# A minibinder against beta-hydroxyacyl-ACP dehydratase, one substitution at a time

## The starting design and how it sits

The starting design is a 64-residue minibinder that lays a helix and part of a beta sheet against its target, a beta-hydroxyacyl-ACP dehydratase from Bacteroidales. All structures and effects described here come from a structural model, so they are plausible predictions that no experiment has checked.

Target sequence: MKLTNDMFTIARLDEARHAADIRLNADHLIYRAHFPGQPITPGVCIIKIILELAERFLTTPLRLQQVKNLKFIQPLSPVRHPEATVLFDHLDLTDGTVKLRGSVIHGEIVFTKFSLIARLDAIV

Starting binder sequence: MKKVVLEVFFNDPELAEPFKKWIIEVVSDILGLPEPSIYRESDDYIVRIEDEGNKLVITFDNLN

In silico complex, binder last:
Amino acid sequence: MKLTNDMFTIARLDEARHAADIRLNADHLIYRAHFPGQPITPGVCIIKIILELAERFLTTPLRLQQVKNLKFIQPLSPVRHPEATVLFDHLDLTDGTVKLRGSVIHGEIVFTKFSLIARLDAIV
Amino acid sequence: MKKVVLEVFFNDPELAEPFKKWIIEVVSDILGLPEPSIYRESDDYIVRIEDEGNKLVITFDNLN
């Protein structure tokens, strides 16, 4: 399944900076349950967004292997903050393993800091 | 051994079931699983999803 074009859209993809400007879909059905009147993006959906954007930059399917560090500093609301940037400080592929380190931000606001390990999803 | 625990809360547990199923699909896809799963184990980690009624508890647990 993909959250791209479902929960969020990509407004800009900057391959040189490994940065993606995204817009959240405040009408997504999950926000009716999480939470009525106060929509907040679930943390696991933030992980999936990060992973999909990494797949876009690396042009290869990925699967999560490990969560090394994950901090939800401020709630990511599709109403209060419909636009955000996912910025990768590290997007390093070595021997089928990918280090994904970075943040989800808007201006001076930091929503999430993450450090993840993914692998190439070699279904083939 | 480090654990990362994520909680997804639902205000109305009676209406939450399709949303819980959807969250399980998201987590399973993150892990590269072909089918929705509440449990995955490898040499390096365990991921489990526990349904506590008003929330799902998702644990990323490093085995070693």

Along the binder's helix, F19, W22, I23, V26, V27 and I30 face a largely nonpolar surface that includes target I30, V44 and I47. The binder's first strand runs from target V67 toward the target loop holding F35 and P36. From the third and fourth strands, binder Y45 and F60 reach the target strand that carries L64, Q65 and V67.

Each mutant makes one substitution in the template, meaning the best design so far, and is compared with it. Only a predicted gain is carried forward.

## The helix flank and the first strand

E25Q, on the binder's helix, is computed to be neutral. The glutamate only grazes target M1, and the glutamine rests against it more fully, while the salt bridge from binder D29 to target K48 disappears. These changes may offset each other, or neither may matter much.

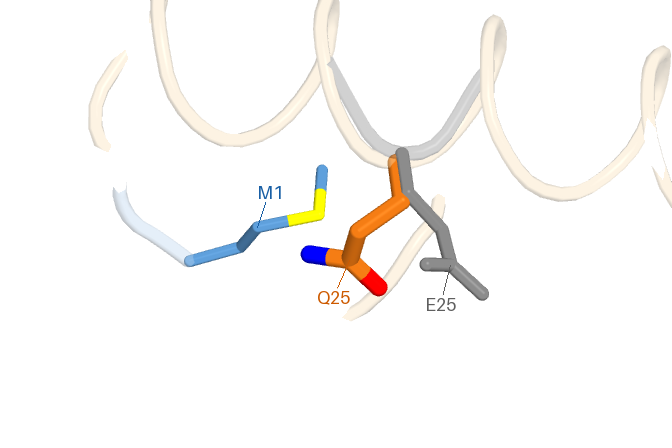
E25Q beside target M1, with the old side chain in gray, the new one in orange and target residues in blue. The close-ups each come from a single predicted structure, whose polar contacts are dashed; the description keeps to bonds found in a majority of the models.

F9I, in the first strand, leaves predicted binding about the same. Isoleucine lies against target F35 as the phenylalanine does, which suggests that this contact does not require a pair of aromatic rings.

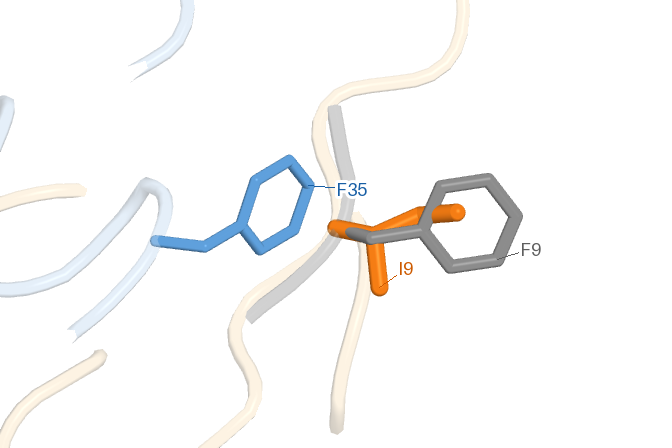
F9I with target F35.

N11R, in the loop after that strand, brings no clear predicted change. The asparagine sits against target P36, whereas the longer arginine leans on target F35 and hydrogen-bonds to the backbone of P36. A new hydrogen bond need not help, since its partners must usually give up bonds to water.

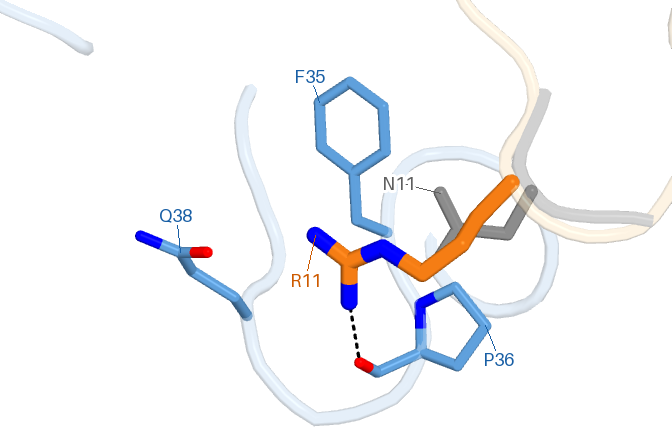
N11R with target F35, P36 and Q38.

V4F, early in the first strand, is predicted to make little difference. The ring keeps valine's contact with target V67 and extends to target L70, and binder D44 settles against target Q65. However, binder L6 loses L70, so the larger residue may simply take over a neighbor's job.

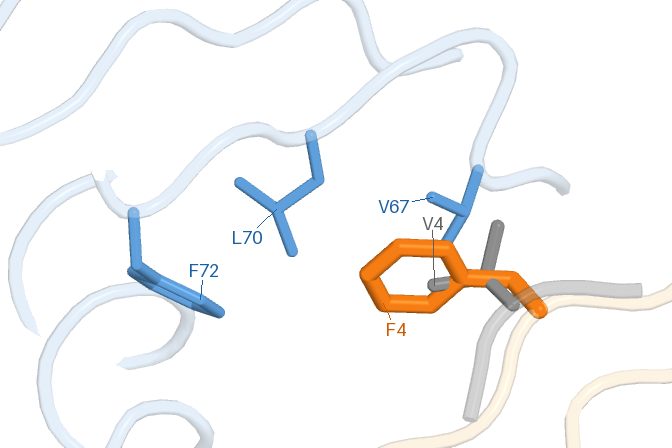
V4F with target V67, L70 and F72.

## The helix face and the binder's loops

I23T, in the middle of the helix, is predicted to weaken binding. Isoleucine fits among target I30, P42 and V44, but threonine only brushes V44. Contacts also shift elsewhere, though the likeliest cause is local: a smaller side chain with a hydroxyl group covers this nonpolar patch poorly.

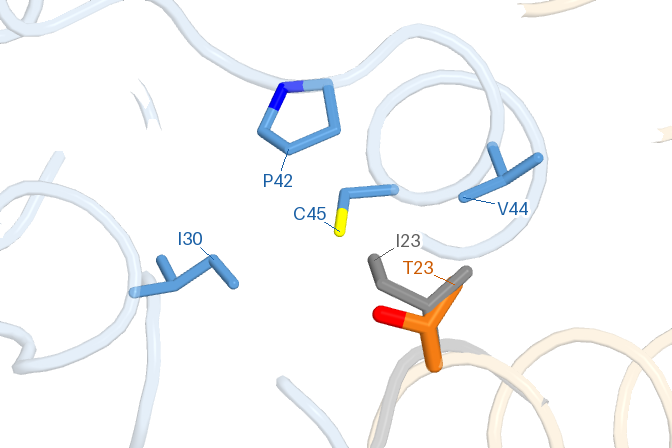
I23T with target I30, P42, V44 and C45.

W22S, one position earlier, gives a predicted loss. The broad indole ring spans target M1, L3, M7, H28, I30 and C45, and of these serine reaches only I30. Binder L15 gains contact with target R32 and A33, but this apparently cannot replace so much buried surface. The template keeps its tryptophan.

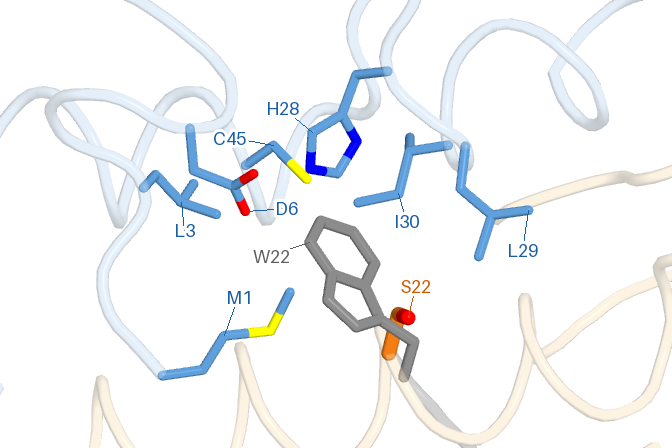
W22S with target M1, L3, D6, H28, L29, I30 and C45.

F10L, in the loop leading to the helix, has little computed effect. Phenylalanine rests on target A33, while leucine only skims target I30 and A33. Binder F19 and I23 also lose some contact with that patch, as binder D12 and L15 move onto target A33 and R32, respectively. This edge seems to allow several comparable arrangements.

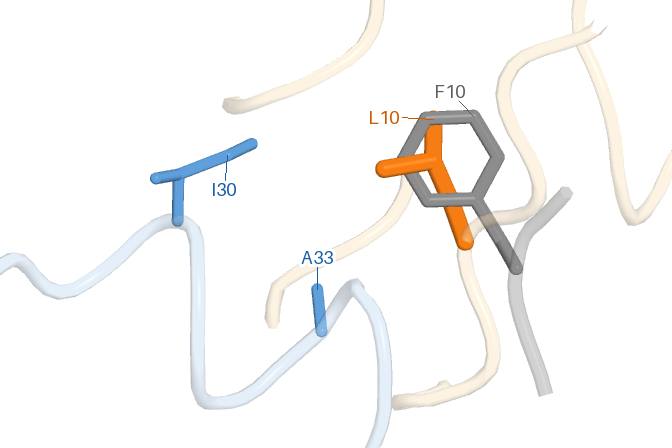
F10L with target I30 and A33.

D44A, in the loop before the third strand, is predicted to neither strengthen nor weaken binding. Both side chains make only glancing contact with target Q65, so the carboxylate appears to contribute little in this template.

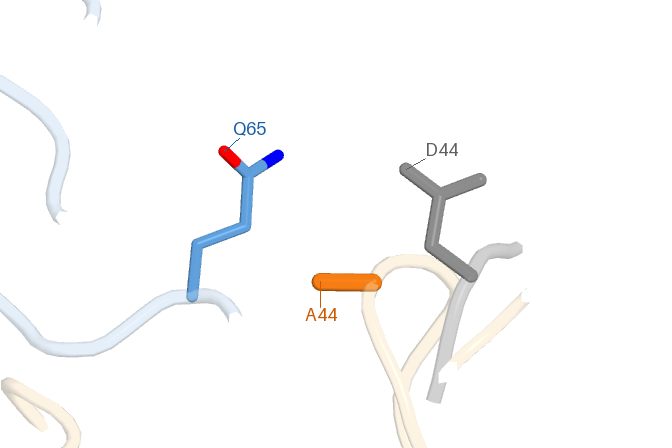
D44A with target Q65.

F19L, early in the helix, is predicted to strengthen binding. Leucine keeps the ring's contacts with target L29 and I30 but gives up target A33, which binder D12 now touches. Binder L15 comes to lie against target L29 and R32, while binder L6, I23 and V27 lose contact with target L70, P42 and V44, respectively.

The smaller side chain may let this end of the helix seat more comfortably. Several of the same shifts occur in F10L without benefit, however, so the contacts explain the result only in part. F19L enters the template.

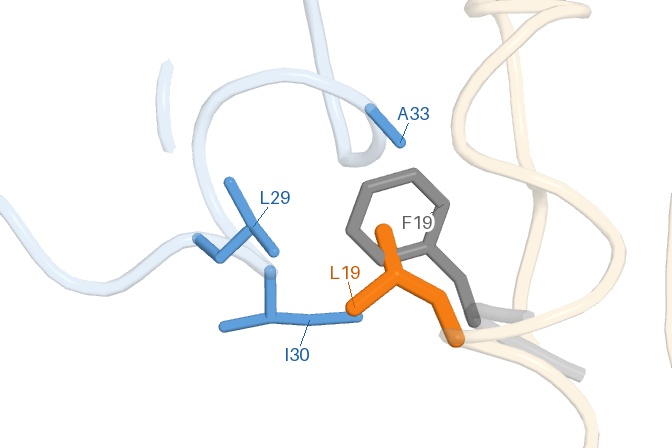
F19L with target L29, I30 and A33.

## The face of the sheet

Y45L, in the third strand, is computed to be favorable. Tyrosine lies against target Q65, and leucine reaches both Q65 and the neighboring L64. Nearby, binder F60 adds contact with target I47, and binder N62 with target V67. A compact nonpolar side chain plausibly lets the sheet fit more closely against the target. The template now carries F19L and Y45L.

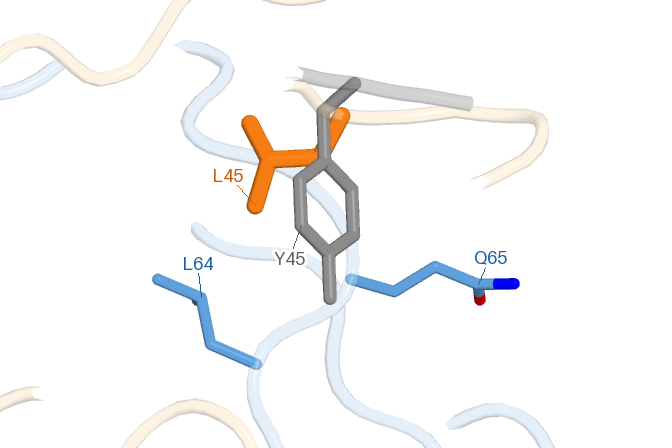
Y45L with target L64 and Q65.

L6S, in the first strand, produces a predicted loss. Leucine lies between target V44 and F72. Serine instead sits against target G43 and hydrogen-bonds to the backbone of G43 and V44, and binder V8 and F9 gain contacts with target H34. The new polar interactions probably fail to repay the lost hydrophobic burial, and the template keeps L6.

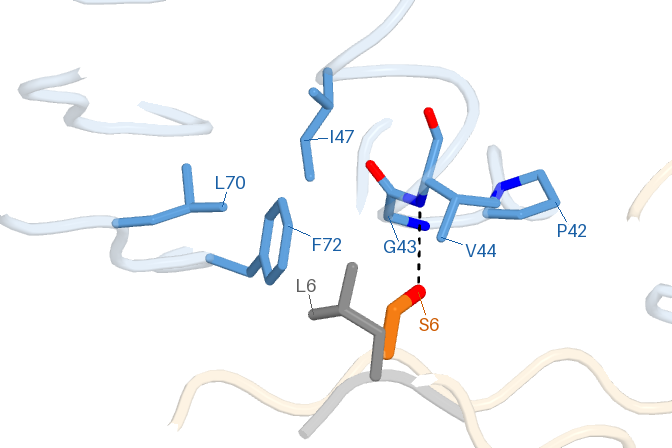
L6S with target P42, G43, V44, I47, L70 and F72.

F60W, in the fourth strand, is computed to be unfavorable. Both rings touch target L64 and V67, but tryptophan exchanges target I47 for V44. Since the partners remain nonpolar, shape is the more likely problem: the larger indole may fit less well in a space that suits a phenyl ring.

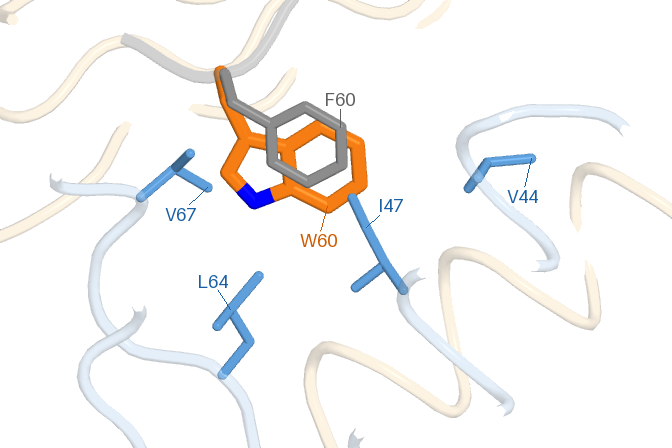
F60W with target V44, I47, L64 and V67.

## The C-terminal half of the helix

V26Y is predicted to weaken binding greatly. Valine sits against target M1 and K48, while tyrosine keeps K48 and trades M1 for target L3. Binder D29 forms a salt bridge with target K48 and binder V8 meets target H34, yet neither rescues the mutant. The contacts alone do not account for so large an effect, but a long aromatic side chain may be hard to accommodate where the helix lies close to the target.

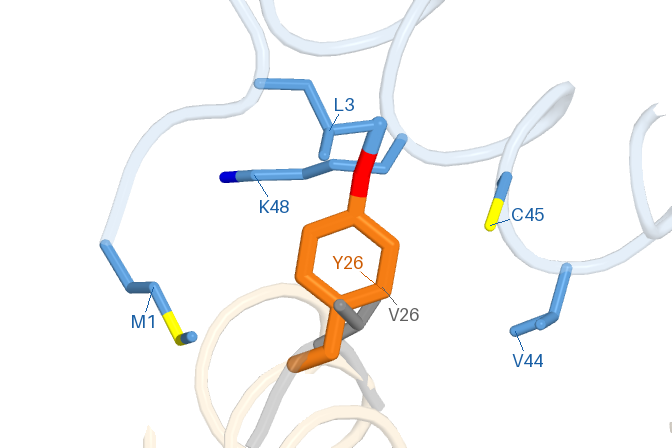
V26Y with target M1, L3, V44, C45 and K48.

With L31W, at the end of the helix, the result is a predicted loss. Leucine and tryptophan both make only marginal contact with target R63 and L64, and binder V27 regains target V44. The extra bulk finds no new partner, and the contacts do not explain the loss.

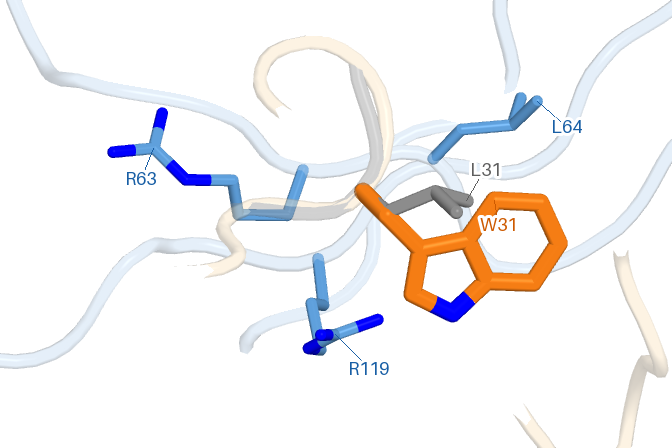
L31W with target R63, L64 and R119.

## The binder's N-terminus and the loop before the helix

M1G, at the binder's first residue, yields a predicted gain. Neither methionine nor glycine has a lasting contact with the target. The changes appear further along: binder K2 now hydrogen-bonds to target N69 and to the backbone of target K68, and binder L6 recovers target L70. The effect is presumably indirect, with a small, flexible terminus letting the adjoining residues settle along the target strand. M1G joins F19L and Y45L in the template.

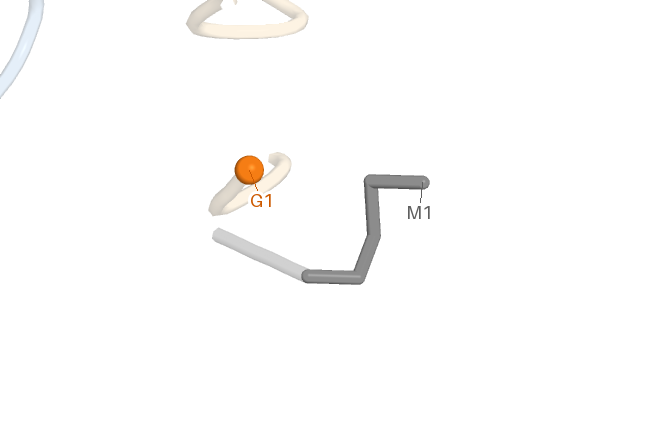
M1G, with no target residue near enough to be drawn.

N11F is computed to be roughly neutral. Both residues touch target P36 and make a backbone-to-backbone hydrogen bond with target A33, and the ring adds contact with target F35. As with arginine earlier, reaching F35 from this loop position brings no evident benefit, so asparagine stays.

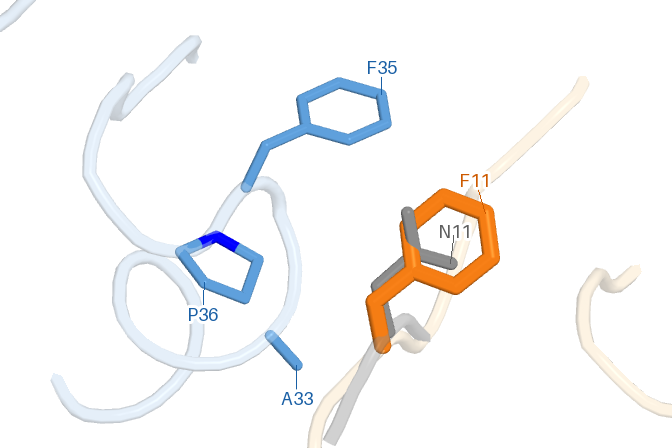
N11F with target A33, F35 and P36.

## Around target L64

L31Y, at the helix end, is predicted to weaken binding. Tyrosine, like leucine, scarcely reaches target R63 and L64. Binder N62 gains target Q66 and binder L6 loses target L70, but that same contact also vanishes in neutral and favorable mutants. Since both aromatic replacements fare worse than leucine, the cause may lie in how this helix end fits within the binder itself.

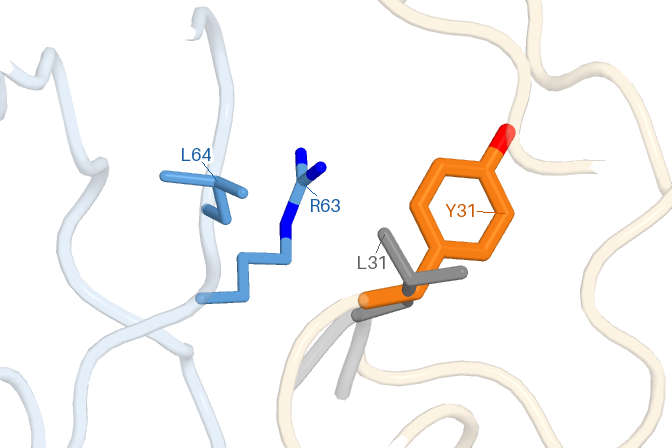
L31Y with target R63 and L64.

I30Q, at the adjacent binder position, causes a large predicted loss. Isoleucine nestles among target I47, K48, L51 and L64. Glutamine keeps the contact with K48 and the backbone-to-backbone hydrogen bond with L64, and adds hydrogen bonds to target K2, K48 and E55 and to the backbone of target L62. It gives up the nonpolar packing against I47, L51 and L64, and binder I23, D29 and N62 lose contacts too. As with L6S, added hydrogen bonds seem a poor exchange for a filled hydrophobic pocket.

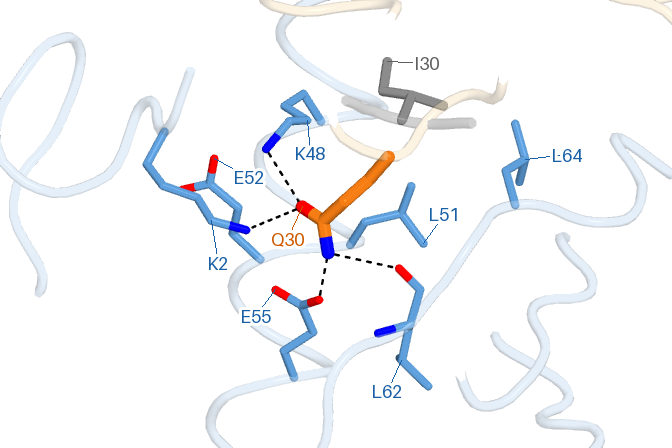
I30Q with target K2, K48, L51, E52, E55, L62 and L64.

L45I, in the third strand, leaves predicted binding essentially unchanged. Isoleucine retains target Q65 but loses target L64. This refines the reading of Y45L: its predicted gain may owe more to replacing tyrosine with a smaller aliphatic residue than to touching L64. Leucine stays in the template.

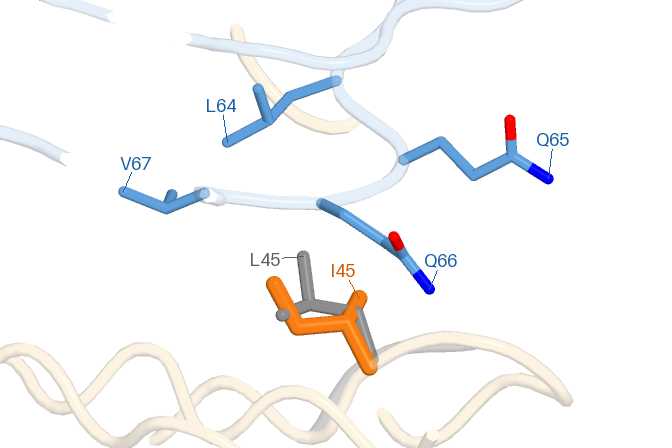
L45I with target L64, Q65, Q66 and V67.

## The whole interface

The best design of the series combines M1G, F19L and Y45L, for a large predicted gain over the start.

Final binder sequence: GKKVVLEVFFNDPELAEPLKKWIIEVVSDILGLPEPSIYRESDDLIVRIEDEGNKLVITFDNLN

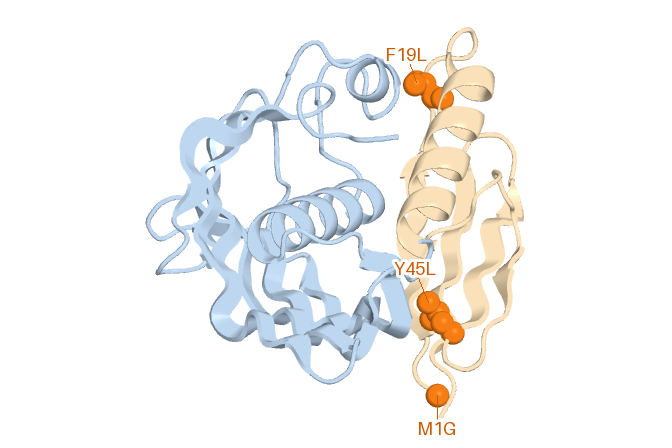
The final complex, with the target in pale blue, the binder in pale orange and the side chains that differ from the start as orange spheres.

## What this target wants from a binder

The predictions favor a nonpolar face with side chains of well-matched size. On the binder's helix, that means a broad aromatic at position 22, isoleucine at 23 against target I30 and V44, a small valine at 26, and isoleucine at 30 in the pocket lined by target I47, L51 and L64. On the sheet, it means leucine at 6 against target V44, L70 and F72, and phenylalanine at 60 against target I47, L64 and V67.

Around that core, the predictions prefer leucine to the aromatic residues tried at binder positions 19, 31 and 45, with isoleucine serving about equally at 45. Glycine is favored over methionine at position 1, probably through its neighbors. Binder positions 4, 9, 10, 11, 25 and 44 tolerate the substitutions tried without a predicted gain.

The changes to avoid, by these predictions, are polar replacements at binder positions 6, 22, 23 and especially 30, even when they add hydrogen bonds, and extra bulk at 31, 60 and especially 26.